Target, an HPF/RaiA family ribosome-associated protein from Flavobacteriaceae: MVVNIQYQKMKASESLNKILLKKLDKIGERYSWVIKANVLFKLENDRTGAQSNICEIELSAPGPRLFAKSKTDNFEKSMADTINELNKQLEKRQGVFIRH

Starting design, a 94-residue minibinder: MLKMKIVRKDENTAQVAFFDDDDKGIGAGQVLEFKKKDNKWIIPSDPDELYDDGEDRELAKIFRKELLKKVGISEEEFLQKIREFLKENGLEIN

Co-folded model of the target and the binder:
Amino acid sequence: MVVNIQYQKMKASESLNKILLKKLDKIGERYSWVIKANVLFKLENDRTGAQSNICEIELSAPGPRLFAKSKTDNFEKSMADTINELNKQLEKRQGVFIRH
Amino acid sequence: MLKMKIVRKDENTAQVAFFDDDDKGIGAGQVLEFKKKDNKWIIPSDPDELYDDGEDRELAKIFRKELLKKVGISEEEFLQKIREFLKENGLEIN
Repeated sequence: MVVNIQYQKMKASESLNKILLKKLDKIGERYSWVIKANVLFKLENDRTGAQSNICEIELSAPGPRLFAKSKTDNFEKSMADTINELNKQLEKRQGVFIRH
Repeated sequence: MLKMKIVRKDENTAQVAFFDDDDKGIGAGQVLEFKKKDNKWIIPSDPDELYDDGEDRELAKIFRKELLKKVGISEEEFLQKIREFLKENGLEIN
């Protein structure tokens, strides 16, 4: 799996990259038909000054590219929630392939 | 609630995520790719036409129907929302 990681309005984090790559490696082992991941970590401020830690992930696979995102107060939580959502989508897509 | 955003754009393509943004702050959906030809953005009358390969088109139809059912909108409403979104974001529509 080819992985592209981007950071917006924040510095890149080696620790986030390492955790992310481990989680994506597990996805690639289970779903060999996933060929690419585009990952965005983004810091966002609202009008009240509260900060949001956003993780967005796109997975390239047969059919439409999968998309998930999470917005929380912690990047590790946002990443974990995003990955969990993608695993749900991947399970469904694999079920469709089996009917093929 | 259905939301859309541009995730990538270059001179000839725009990739737009459309997703169900739930009350827990989790979004789940798919990415559509729109192409520019002769300096005009091509907006098909059926989103399935965005996929050239018939197998990818069938997969897109299946997963789009699931998403639209979850958010409670029709295919016609979805197409209208796409057109409005592209206009609002300055993508030329013919």

The site centres on an edge of the target's β-sheet. The binder's third strand pairs with it through backbone hydrogen bonds to target Arg65, Phe67, Lys69 and Lys71, while its first two strands meet target side chains including Glu56, Glu58, Arg65 and Phe67. The binder's first helix covers the target's Pro62 to Pro64 loop and the helical stretch from Lys92 to Phe97. All structures and effects on binding described here are computed, not measured.

Round 1 changes binder Leu59 to Ala and Glu66 to Asp, giving a far poorer predicted binder than the starting design, which remains the reference, the best design so far. Leu59, in the helix, rests against target Pro62, Gly63 and Phe97, whereas alanine hardly reaches the surface. Asp66 keeps the salt bridge to target Lys92 but no longer packs against it. Lost packing is the likely cost, though either change could be responsible.

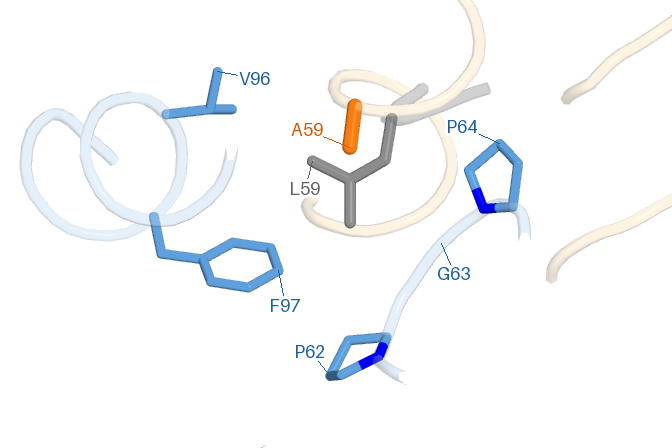
Binder Leu59 to Ala, with the old side chain in gray, the new one in orange, and target Pro62, Gly63, Pro64, Val96 and Phe97 in blue. These views use one predicted model apiece and draw its polar contacts as dashes; some don't hold up in repeat predictions, and the text doesn't count them.

Round 2 takes binder Phe19 to Glu and Gly27 to Gln, and the modelled interface deteriorates sharply. In the reference, Phe19 lies against target Phe67 and Lys69, and Gly27 pairs with the backbone of that lysine. The variant cannot be placed reliably. Plausibly, a carboxylate replaces aromatic packing poorly, or a side chain at 27 crowds the paired strands.

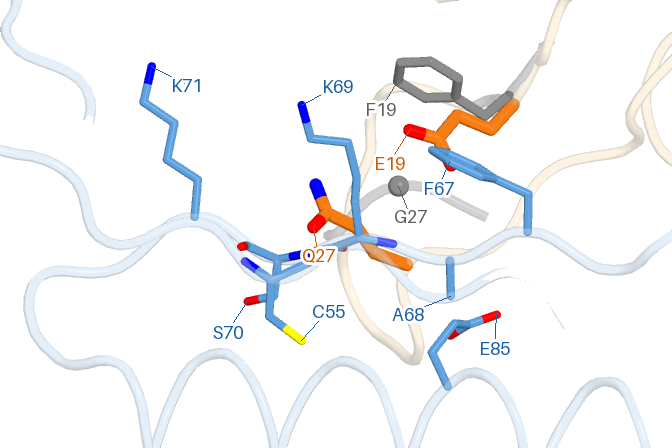
Binder Phe19 to Glu and Gly27 to Gln, overlaid on the reference pose near target Phe67, Lys69 and Glu85.

In round 3, binder Ile26 to Val and Ala28 to Met are together expected to reduce affinity. Both third-strand positions still touch target Glu85, and methionine also reaches target Gln89. Elsewhere, binder Lys5, Val7 and Phe63 lose packing against target Glu56, Glu58 and Lys92, respectively, suggesting that the pair shifts how the binder sits.

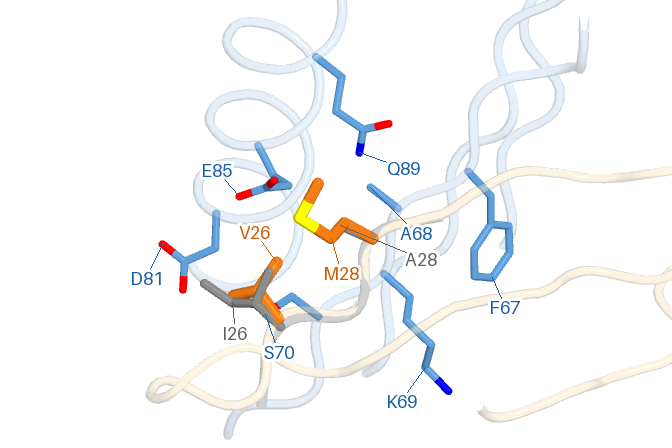
Binder Ile26 to Val and Ala28 to Met, with target residues including Asp81, Glu85 and Gln89.

Round 4 changes binder Asn39 to Gly and leaves predicted binding essentially unchanged. This loop position has no consistent contact with the target in either form, and the change is not carried forward.

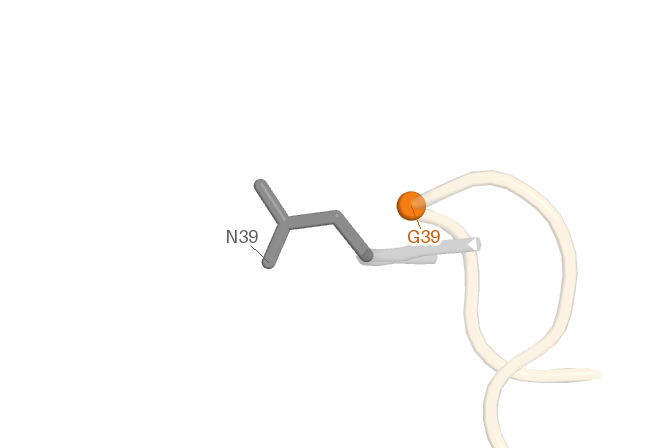
Binder Asn39 to Gly, with no target residue near enough to draw.

Round 5 combines binder Arg8 to Glu with Gly29 to Lys and is predicted to diminish binding greatly. Arg8, on the first strand, forms a salt bridge with target Glu58, and Gly29 pairs with the backbone of target Phe67. No dependable bound arrangement emerges for the variant. Repulsion between the glutamates and crowding by the lysine are both possible causes.

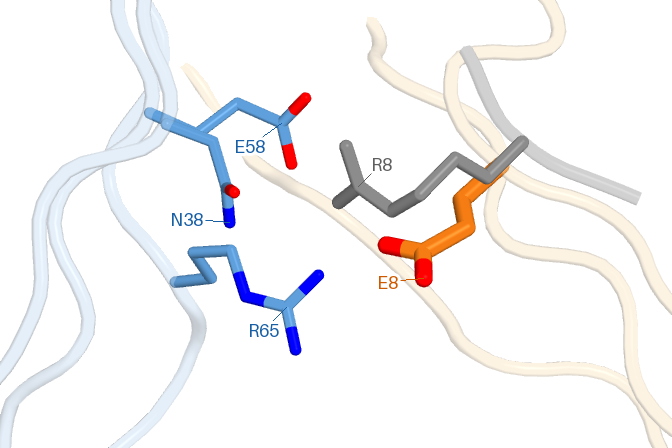
Binder Arg8 to Glu, overlaid on the reference pose beside target Asn38, Glu58 and Arg65.

Round 6, binder Phe63 to Tyr, yields a much poorer predicted binder. The phenylalanine extends from the helix onto target Lys92, Arg93 and Val96. Tyrosine instead lies against target Pro64 and Arg93 and hydrogen bonds to the latter's backbone. Accommodating the hydroxyl appears to move the ring, at a cost the new bond does not repay.

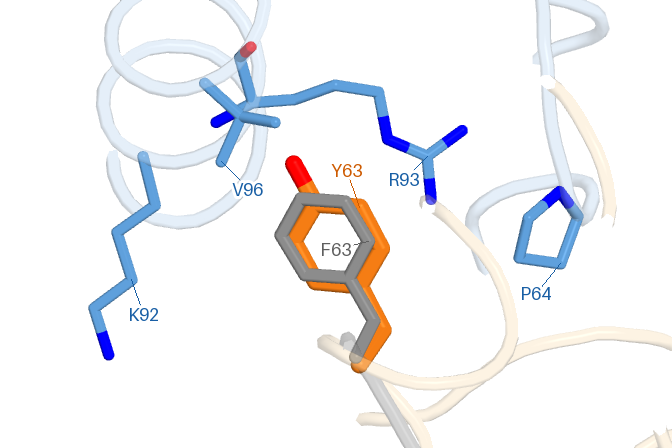
Binder Phe63 to Tyr among target Pro64, Lys92, Arg93 and Val96.

With binder Ala17 to Met in round 7, the modelled interface deteriorates severely. The alanine's methyl group, on the second strand, sits against target Phe67, and the variant has no reliable placement. There is probably too little room here for a long side chain, even a hydrophobic one.

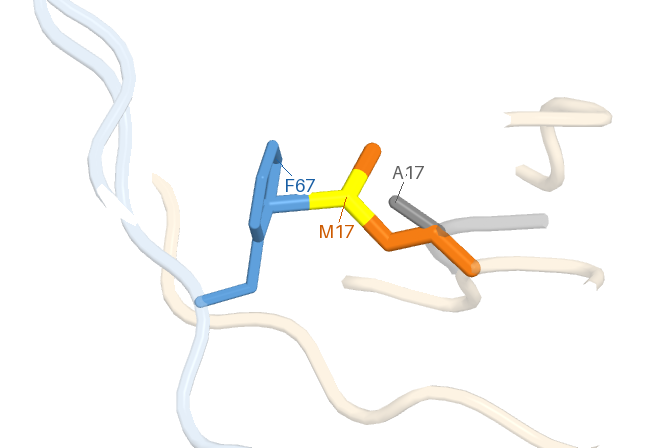
Binder Ala17 to Met beside target Phe67.

Round 8 changes binder Gln30 to Ser, which is expected to reduce affinity. Glutamine reaches from the third strand to lie against target Pro64, while serine only grazes target Pro64, Arg65 and Phe67. The position seems to need enough side chain to cover the proline ring.

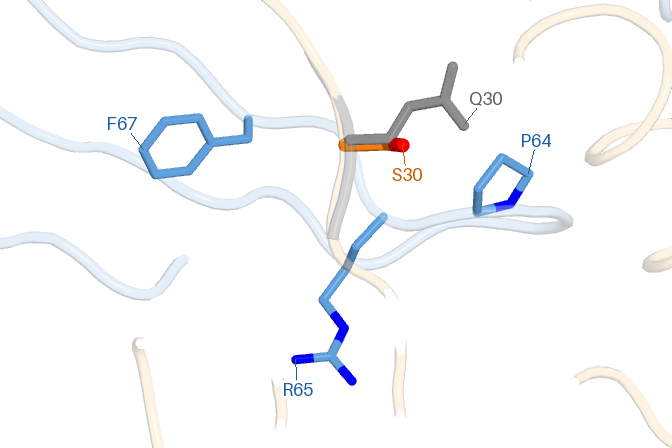
Binder Gln30 to Ser, with target Pro64, Arg65 and Phe67.

In round 9, binder Gly29 to Phe is predicted to diminish binding greatly. Gly29 hydrogen bonds to the backbone of target Phe67 within the strand pairing, and the variant's position on the target becomes uncertain. Phenylalanine has the backbone groups to make that bond, so bulk is the likelier problem, consistent with the lysine in round 5.

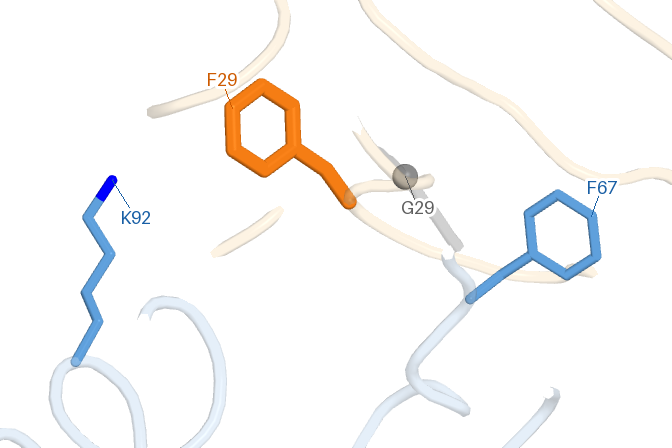
Binder Gly29 to Phe, with target Phe67 and Lys92.

Round 10 takes binder Ala14 to Leu and Gln15 to Asp, and the modelled interface improves, making this the reference. On the second strand, Asp15 replaces a hydrogen bond to target Arg65 with a salt bridge, and binder Glu33 also pairs with that arginine. Position 14 has no consistent target contact before or after. Charge complementarity is the natural explanation, although a contribution from leucine cannot be excluded.

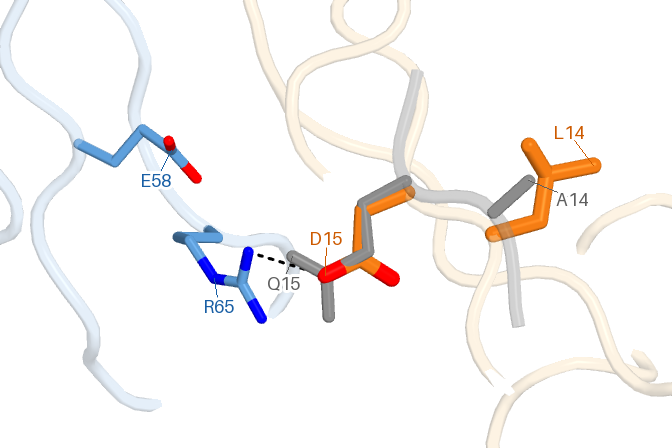
Binder Ala14 to Leu and Gln15 to Asp, with target Glu58 and Arg65.

Round 11 changes binder Glu33 to Arg, which is predicted to boost binding and joins the reference. The local contacts do not explain this: a salt bridge from the third strand to target Arg65 gives way to neighbouring positive charges. Rearrangement may compensate, since binder Asp52 now pairs with that arginine and binder Glu55 meets target Gly63 and Pro64. However, binder Val7, Tyr51 and Asp56 lose contacts.

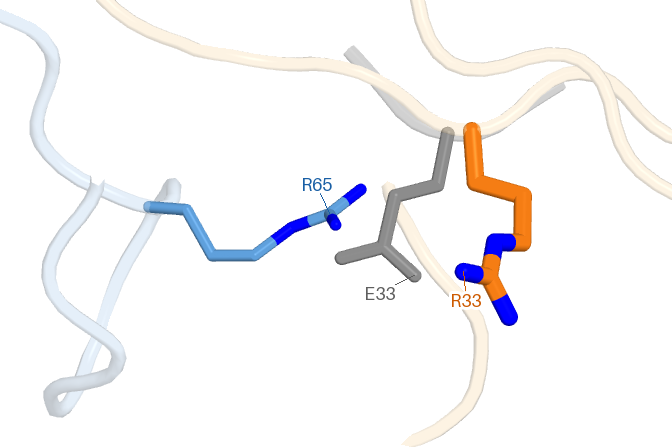
Binder Glu33 to Arg beside target Arg65.

Round 12 pairs binder Asp15 to Gln with Gly25 to Asn, producing a far poorer predicted binder. In the reference, Asp15 offsets the charge of target Arg65, and Gly25 bonds to the backbone of target Lys71. With no trustworthy model of the variant's complex, loss of the charge cannot be separated from disturbance of the strand pairing.

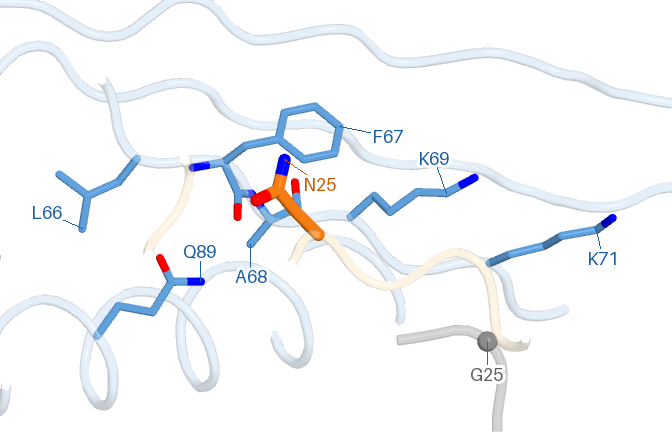
Binder Gly25 to Asn, overlaid on the reference pose, with target residues including Lys69 and Lys71.

In round 13, binder Arg8 to Lys and Ala28 to Asn are expected to reduce affinity substantially. Lysine keeps the charge but loses the salt bridge to target Glu58, perhaps through its shorter reach. Asn28 hydrogen bonds to target Glu85 and Gln89 where alanine simply packed, but burying an amide also costs its bonds to water. Either change may contribute.

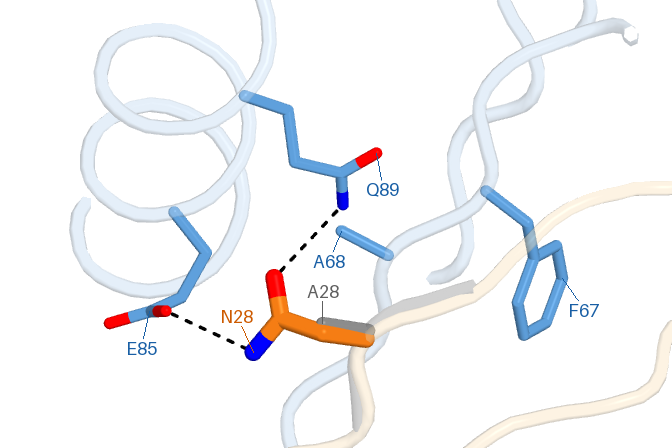
Binder Ala28 to Asn, with target Phe67, Ala68, Glu85 and Gln89.

Round 14 changes binder Asp15 to Gln and Gln30 to Ser, and the modelled interface deteriorates badly. The residues replaced supply a salt bridge to target Arg65 and packing against target Pro64, and the variant has no convincing placement. Serine was already unfavorable alone. Removing the acid may add to that, especially with binder Arg33 now near the target arginine.

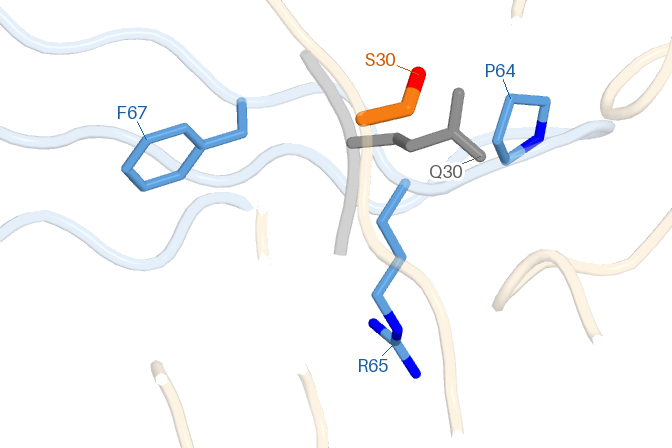
Binder Gln30 to Ser beside target Pro64, Arg65 and Phe67.

Round 15, binder Asp15 to Glu with Arg33 to Glu, is predicted to diminish binding greatly. Both acids could in principle pair with target Arg65, yet no reliable complex results. The variant differs from the round 10 design only in having Glu15, which suggests that aspartate's shorter length matters as well as its charge.

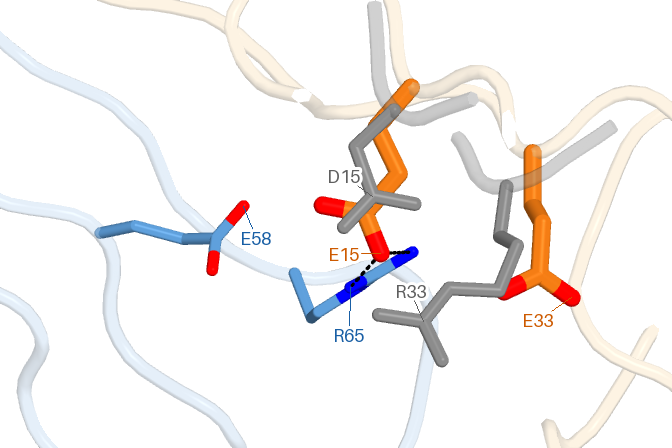
Binder Asp15 to Glu and Arg33 to Glu, with target Glu58 and Arg65.

Round 16 changes binder Gln30 to Ile, which is expected to enhance affinity and is kept. Like glutamine, isoleucine rests on target Pro64, and its branched hydrocarbon probably suits the nonpolar ring better. Binder Ile26 and Glu58 gain packing against target Asp81 and His100, respectively, and binder Glu66 forms a salt bridge with target Lys92. Meanwhile, binder Gly25 loses its backbone bond to target Lys71, and binder Ile62 no longer packs against target His100.

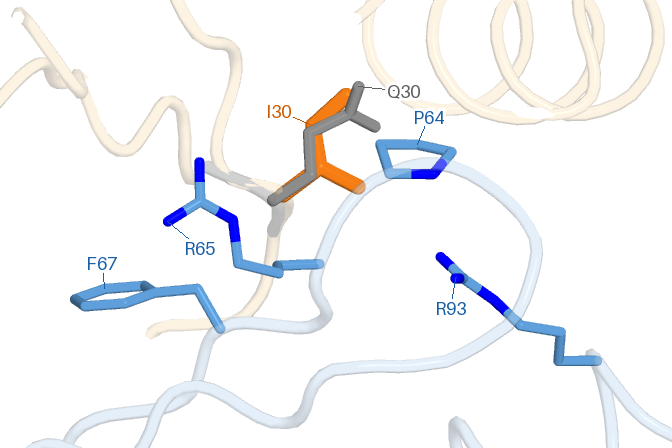
Binder Gln30 to Ile, with target Pro64, Arg65, Phe67 and Arg93.

The best design overall carries Ala14 to Leu, Gln15 to Asp, Gln30 to Ile and Glu33 to Arg. It is a far better predicted binder than the starting design, with a confidently modelled interface.

Final sequence: MLKMKIVRKDENTLDVAFFDDDDKGIGAGIVLRFKKKDNKWIIPSDPDELYDDGEDRELAKIFRKELLKKVGISEEEFLQKIREFLKENGLEIN

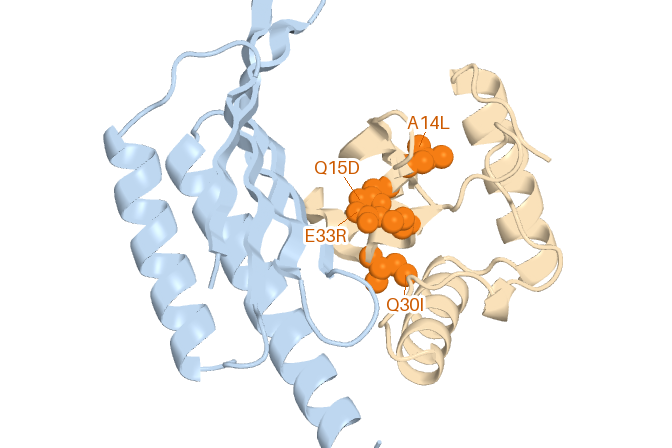
The whole final complex, with the target in pale blue, the binder in pale orange and side chains that differ from the start as orange spheres.

Against this target, the predictions favor a binder strand that pairs closely with the sheet edge through Gly27, Gly29 and Val31, with small Ala17 and aromatic Phe19 covering target Phe67. Around the target's proline loop and adjoining helix, they favor substantial nonpolar side chains: binder Ile30, Leu59 and Phe63. The preferred charge pairs are binder Arg8 with target Glu58 and the short acid Asp15 with target Arg65. Binder Arg33 is also preferred to glutamate, for unclear reasons.

The clearest things to avoid in the binder are bulk at 17 or 29, a ring hydroxyl at 63, a small polar residue at 30 and a longer acid at 15. The predictions also favor leaving positions 8, 19, 25, 27, 28 and 59 alone, though that evidence comes only from paired changes.